The starting design is a 115-residue nanobody (VHH) that sits against a strand and a helix of its target, a lasso peptide biosynthesis PqqD family chaperone from Chloroflexota. All structures here, and whether each change helps or hurts binding, are computed predictions that no measurement has checked.

Target sequence: MITLKSSVVYNSQHVVATEVDQDVVILNSQSGKYFGLDEVGARVWELVQTPQRVEDIVETIYNEYDVDKQQCQEDLTLLLEQLQESGLVQVL

Starting design: EVQLVESGGGLVQAGESLRLSCAASGSSSDFPTMGWYRQPPGKQREGVAAIRAGNFKEYAESVKGRFAISKANAKNTVYLQMNSLRPEDTAVYYCKVEDSDDEYWGQGTQVTVSS

Backbone model:
Amino acid sequence: MITLKSSVVYNSQHVVATEVDQDVVILNSQSGKYFGLDEVGARVWELVQTPQRVEDIVETIYNEYDVDKQQCQEDLTLLLEQLQESGLVQVL
Amino acid sequence: EVQLVESGGGLVQAGESLRLSCAASGSSSDFPTMGWYRQPPGKQREGVAAIRAGNFKEYAESVKGRFAISKANAKNTVYLQMNSLRPEDTAVYYCKVEDSDDEYWGQGTQVTVSS
Repeated sequence: MITLKSSVVYNSQHVVATEVDQDVVILNSQSGKYFGLDEVGARVWELVQTPQRVEDIVETIYNEYDVDKQQCQEDLTLLLEQLQESGLVQVL
Repeated sequence: EVQLVESGGGLVQAGESLRLSCAASGSSSDFPTMGWYRQPPGKQREGVAAIRAGNFKEYAESVKGRFAISKANAKNTVYLQMNSLRPEDTAVYYCKVEDSDDEYWGQGTQVTVSS
């Protein structure tokens, strides 16, 4: 379970990503599955290239985009859980 | 009761494109996960593509680079753009949507790709 106090980073062993315009396309080479993230998700992906506490990711996205902070916390937590489930990020 | 109506299937030649759509009706609920599955002749149903919360998209390896999932801003319609179709893509394609407690399936639409 990912919380605001969790720290996350991308799973460098089996993940290859590339930018297409403002989106990110990600391959998990271990599962063979192919993933896409839109502009906001791509920004989150950029942040998790280094270890990040979830609350810091939330603050960054909140400051960069015109979003409601509580909705942002909920959406980002869910996104990060989905990325973890897909083998794209890990919790430290 | 939630009802899913798929459309856009048909018979095409290899290399051509089709666009499937699926509209959910009978509920005012949002569906955070929407996706497409397919059942090839004589085989088990398999996942093709899904779009989840935050526009997080997932594709099976067999369709990467060829299929694209999207959803309408109205929220209860999901699309599957299928390009560069191959005979092995021949299947009944099913729409699936999920809310917090339940999953719902469409009736299926036949896609046949001739060589």

Residues are numbered sequentially along each chain, not by an antibody scheme. The binder makes contact mainly through CDR2, where Lys57 and Tyr59 form backbone hydrogen bonds with Gly36 and Tyr34 of the target strand, and Glu58 forms a salt bridge with target Lys33. Binder Phe56 lies in a largely hydrophobic pocket that includes target Phe35, Leu37, Leu79, Leu83 and Leu88. Along the helix, the backbone of binder Ala53 hydrogen-bonds to target Gln82, and binder Arg52 forms a salt bridge with target Glu85.

## Design 1: position 54

Gly54→Tyr is predicted to boost binding greatly. Glycine only grazes target Asp38, whereas tyrosine rests against target Val40, Asp75, Leu76 and Leu79. Binder Ala53 also gains contact with Leu79, although binder Tyr59 loses its packing against target Tyr34. The ring probably helps by covering a largely nonpolar helical surface that glycine leaves open. This change is carried forward.

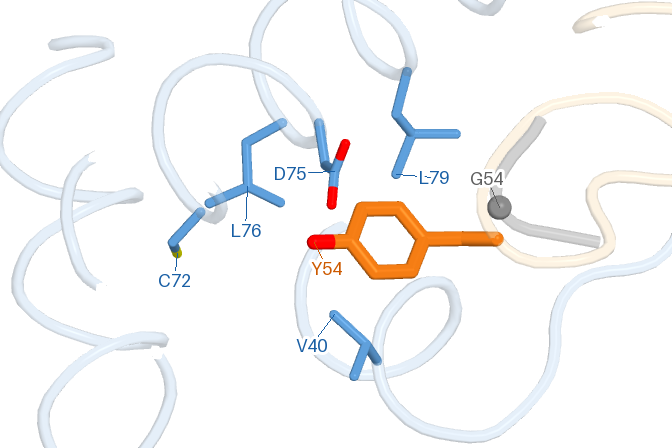
Gly54→Tyr beside target Val40, Asp75, Leu76 and Leu79, with the old side chain in gray, the new one in orange and target residues in blue. These views use one predicted model apiece and draw its polar contacts as dashes; the text goes by what most predictions agree on, which may be fewer bonds.

## Design 2: positions 53 and 58

With Ala53→His + Glu58→Leu, predicted binding is much weaker than for the best design so far, and the binder cannot be placed reliably. Beforehand, alanine touches target Leu78 and Leu79, and glutamate pairs with target Lys33. Histidine may crowd the helix, and leucine cannot form a salt bridge, but their effects are not separable here.

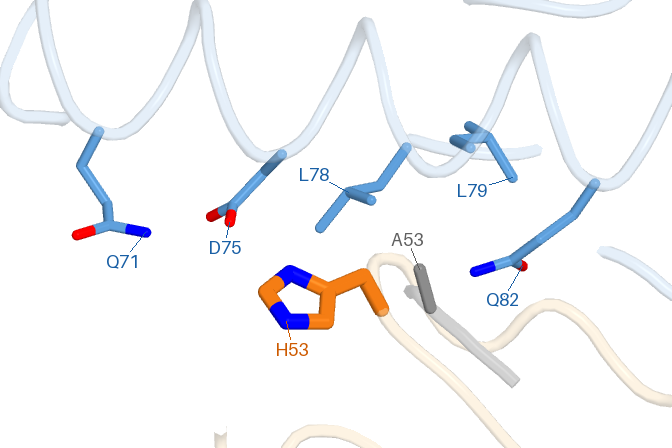
Ala53→His with target Asp75, Leu78, Leu79 and Gln82.

## Design 3: position 52

Arg52→Phe leaves predicted binding about the same. Phenylalanine still lies against target Gln82 but gives up the salt bridge to Glu85. Binder Ala53 loses its contact with target Leu79 and its hydrogen bond to Gln82, while binder Asn55 gains a hydrogen bond to target Asp38. These shifts may offset one another, and arginine stays.

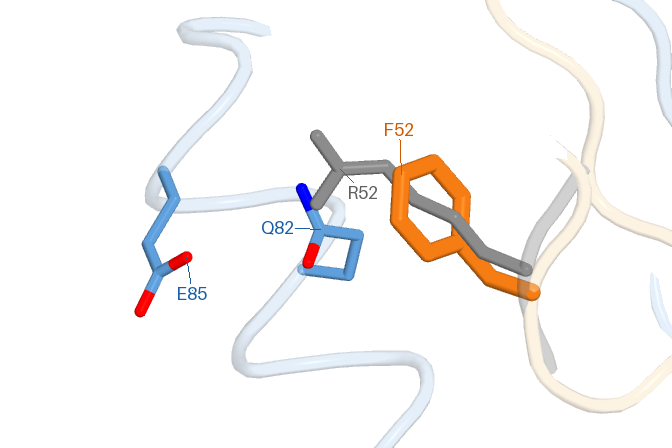
Arg52→Phe near target Gln82 and Glu85.

## Design 4: positions 54 and 56

Tyr54→Asp + Phe56→Leu is predicted to diminish binding sharply. No dependable model of the complex emerges, so any explanation rests on the old contacts. Aspartate would put a negative charge where tyrosine meets target Asp75 and the surrounding nonpolar residues, and leucine may fit the pocket by target Phe35 and Leu83 less well. Either or both could be responsible.

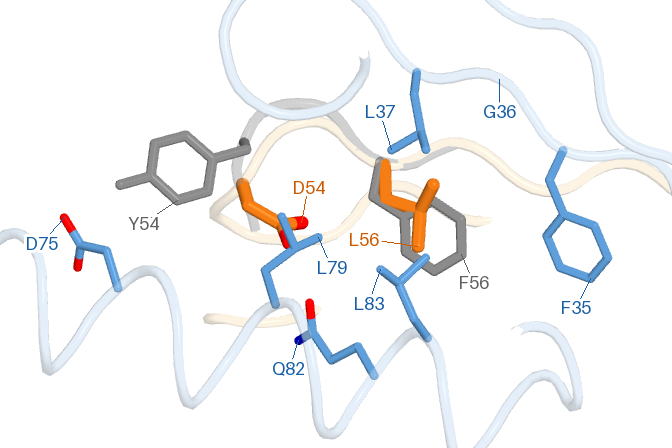
Tyr54→Asp + Phe56→Leu laid onto the earlier design's pose, with target Phe35, Leu37, Asp75, Leu79 and Leu83.

## Design 5: positions 56 and 58

Predicted binding is far weaker with Phe56→Lys + Glu58→Asp, and the binder's position becomes uncertain. Lysine would bring a charge among the target leucines that surround phenylalanine, which is usually costly. Aspartate keeps the charge of glutamate but may be too short to pair as well with target Lys33.

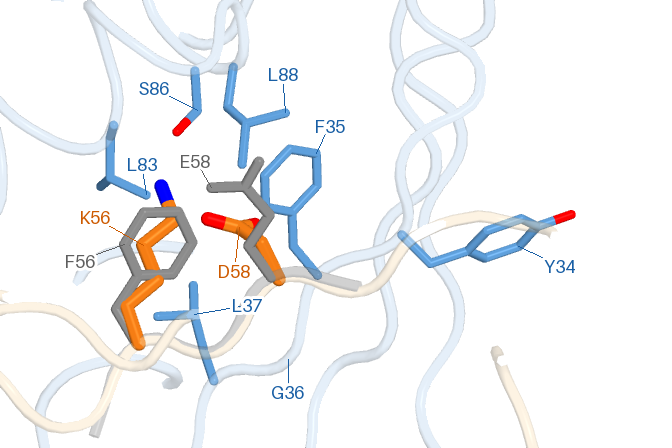
Phe56→Lys + Glu58→Asp superimposed on the earlier design's pose, with target Tyr34, Phe35, Leu37, Leu83 and Leu88.

## Design 6: positions 53 and 59

Ala53→Thr + Tyr59→Phe makes predicted binding stronger. Threonine keeps the backbone hydrogen bond to target Gln82 and adds a side-chain one, while trading contact with target Leu78 for Asp75. Phenylalanine preserves the backbone pairing with target Tyr34 and, in this model, also leans against that residue. Both changes are plausible contributors, and they are carried forward together.

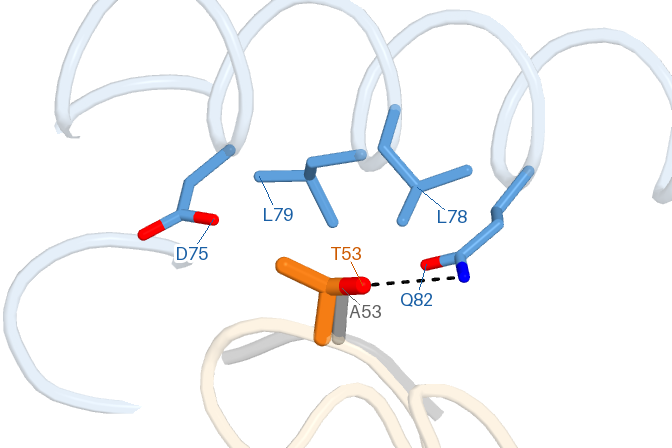
Ala53→Thr among target Asp75, Leu78, Leu79 and Gln82.

## Design 7: positions 53 and 54

Thr53→Asn + Tyr54→Gly is predicted to diminish binding greatly, and yields no trustworthy arrangement of the two proteins. Returning to glycine removes the ring that covers target Val40, Leu76 and Leu79, so the loss is consistent with design 1. Asparagine may add to it if it cannot reproduce threonine's hydrogen bonding with target Gln82.

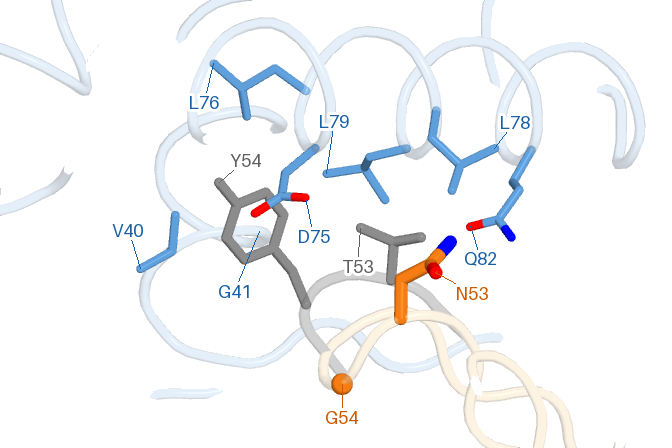
Thr53→Asn + Tyr54→Gly with target Val40, Asp75, Leu76, Leu79 and Gln82.

## Design 8: position 52

With Arg52→Asn, predicted binding is weaker. Asparagine still touches target Gln82 but forms no salt bridge to Glu85. Elsewhere, binder Glu58 loses its salt bridge to target Lys33, and binder Thr53 its contact with target Leu79. Since uncharged phenylalanine is tolerated in design 3, the smaller side chain or these wider losses may matter more than the missing charge alone.

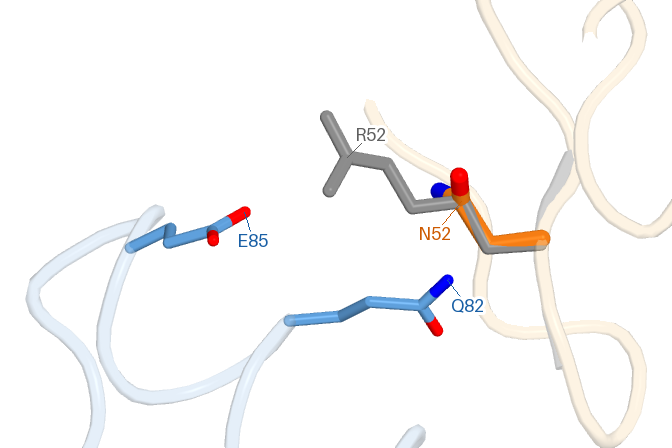
Arg52→Asn beside target Gln82 and Glu85.

## Design 9: position 32

Pro32→His, in the binder's CDR1, is predicted to boost binding. Both residues touch target Leu78, so the contacts do not explain the gain. Histidine might cover the leucine more fully, or removing proline might let the loop settle differently. This becomes the best design so far.

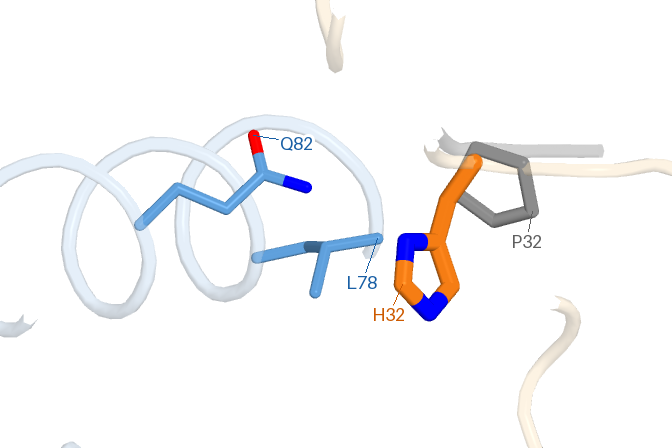
Pro32→His near target Leu78 and Gln82.

## Design 10: positions 56 and 59

Phe56→Tyr + Phe59→Val gives much weaker predicted binding. The contacts offer no clear reason: tyrosine keeps the pocket contacts and adds a hydrogen bond to target Ser86, and valine keeps the backbone pairing with target Tyr34. Burying a hydroxyl may cost more than the new bond returns, or the binder may benefit from an aromatic ring at position 59.

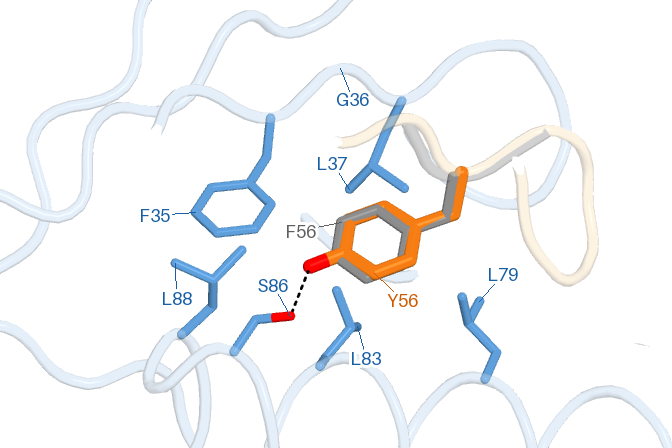
Phe56→Tyr among target Phe35, Leu37, Leu79, Leu83, Ser86 and Leu88.

## Design 11: position 103

Predicted binding is essentially unchanged by Glu103→Asp. This CDR3 position makes no lasting contact with the target in either form, so shortening the acidic side chain presumably matters little to the interface. Glutamate is retained.

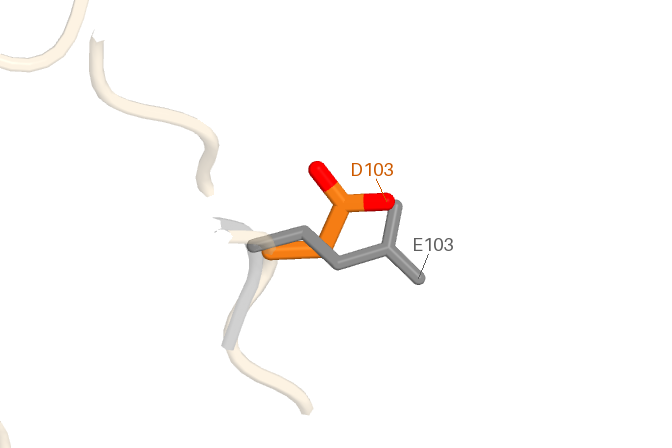
Glu103→Asp, with no target residue close enough to be drawn.

## Design 12: positions 52 and 56

Arg52→Ser + Phe56→Asp is predicted to diminish binding severely, and the complex cannot be modelled with confidence. Serine lacks the length and charge with which arginine meets target Gln82 and Glu85. Aspartate would replace the ring in the hydrophobic pocket with a small charged group that prefers water. Both changes could contribute.

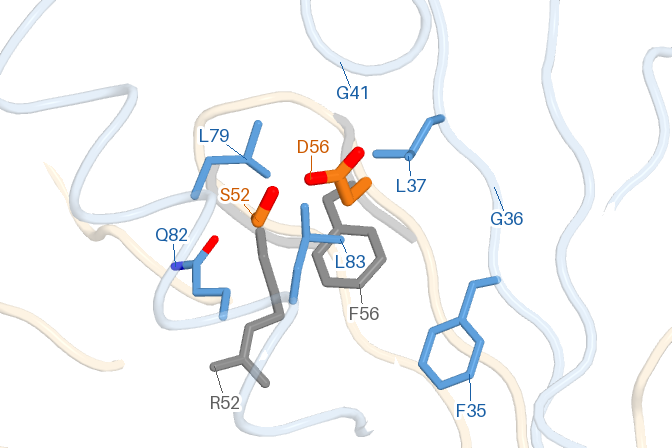
Arg52→Ser + Phe56→Asp laid onto the earlier design's pose, with target Phe35, Leu37, Leu79, Gln82 and Leu83.

## Design 13: position 54

Tyr54→Leu makes little difference to predicted binding. Leucine keeps contact with target Asp75 and Leu79 but not with Val40 or Leu76, while binder Thr53 picks up target Leu78. This suggests that hydrophobic bulk near Leu79 provides much of what the position needs, even without a ring. Tyrosine stays in the best design so far.

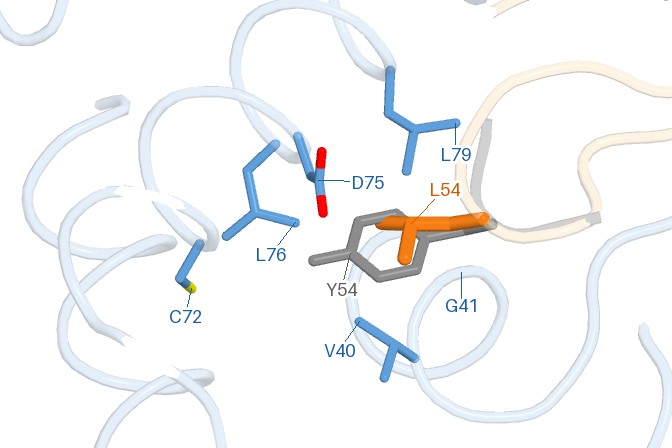
Tyr54→Leu with target Val40, Asp75, Leu76 and Leu79.

## Design 14: position 56

With Phe56→Met, predicted binding holds roughly steady. Methionine no longer touches target Phe35 or Leu88, but remains against Leu37, Leu79, Gln82 and Leu83. Its flexible, nonpolar chain appears to fill enough of the pocket to stand in for the ring. Phenylalanine is kept.

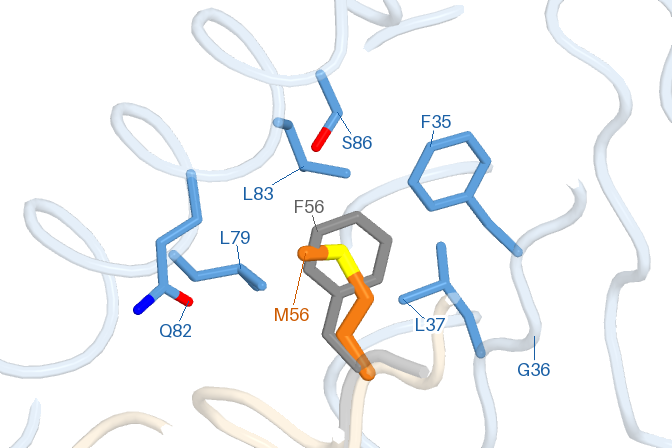
Phe56→Met among target Phe35, Leu37, Leu79, Gln82 and Leu83.

## Design 15: position 33

Thr33→Ile, in the binder's CDR1, weakens predicted binding. Either residue only brushes target Gln82, so the effect is probably indirect. Binder Arg52 loses its salt bridge to target Glu85, while binder Phe56 gains contact with target Ser86. The bulkier isoleucine may disturb its neighbours, although design 3 shows that losing this salt bridge is not always costly.

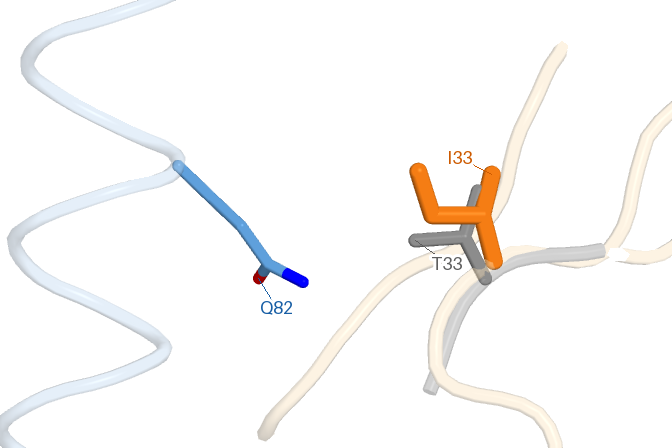
Thr33→Ile near target Gln82.

## Design 16: positions 54 and 58

Predicted binding is far weaker for Tyr54→Arg + Glu58→Leu, and the binder finds no convincing placement. Arginine could in principle pair with target Asp75, but its charge may suit the adjacent Val40, Leu76 and Leu79 poorly. Leucine cannot keep the salt bridge to target Lys33. Design 2 shares that change and also fares badly, but neither design isolates it.

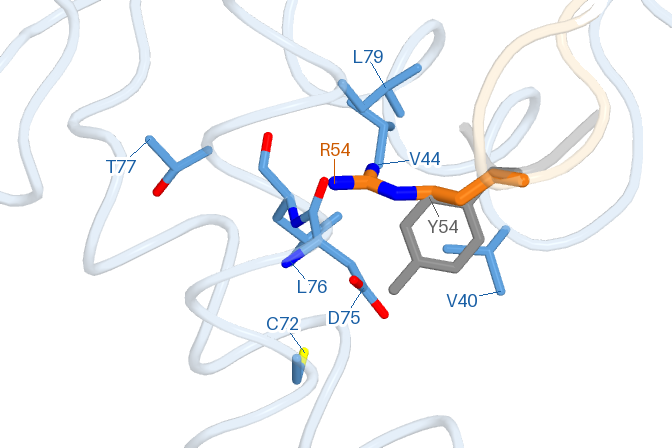
Tyr54→Arg superimposed on the earlier design's pose, with target Val40, Asp75, Leu76 and Leu79.

## Design 17: positions 52 and 59

Arg52→Ile + Phe59→Pro is predicted to diminish binding greatly, leaving the bound geometry unresolved. Isoleucine cannot replace arginine's salt bridge to target Glu85. Proline has no backbone NH and fits poorly in strands, so it may break the pairing that phenylalanine makes with target Tyr34. The share of each change is unknown.

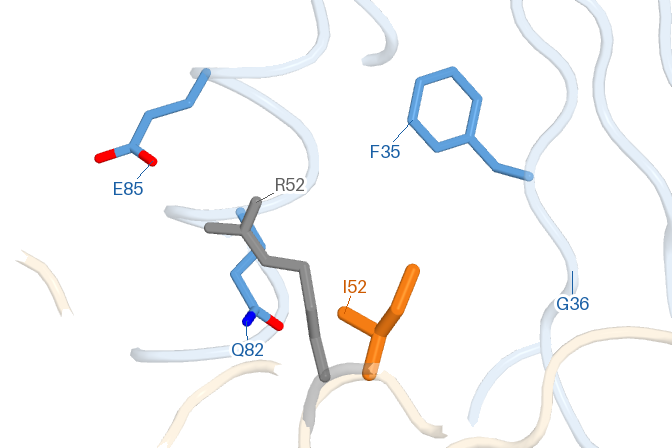
Arg52→Ile with target Phe35, Gly36, Gln82 and Glu85.

## The final design and what the target favors

The best design overall is design 9, which carries Pro32→His + Ala53→Thr + Gly54→Tyr + Tyr59→Phe. Its predicted binding is much stronger than that of the starting design, and its interface is modelled with confidence.

Final design: EVQLVESGGGLVQAGESLRLSCAASGSSSDFHTMGWYRQPPGKQREGVAAIRTYNFKEFAESVKGRFAISKANAKNTVYLQMNSLRPEDTAVYYCKVEDSDDEYWGQGTQVTVSS

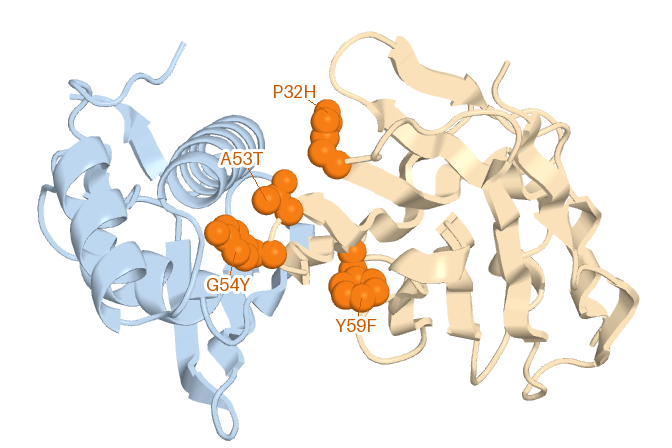
The whole final complex, with the target in pale blue, the binder in pale orange and the side chains that differ from the start as orange spheres.

The predictions favor a binder whose CDR2 pairs with the target strand through the backbone at positions 57 and 59 and presents sizeable hydrophobic side chains at 54 and 56. Tyrosine or leucine serves at 54, against target Asp75 and Leu79, and phenylalanine or methionine at 56, in the pocket by target Leu37 and Leu83. Around this core they favor histidine at binder position 32, threonine over isoleucine at 33, and a large residue such as arginine or phenylalanine at 52. Binder Thr53 and Phe59 are favored as a pair, and Glu58 appears worth keeping opposite target Lys33.

The predictions argue against glycine at 54 and asparagine at 52. They also disfavor designs that put a charge at 54 or 56, replace Glu58, or put valine or proline at 59, although this evidence comes only from paired changes.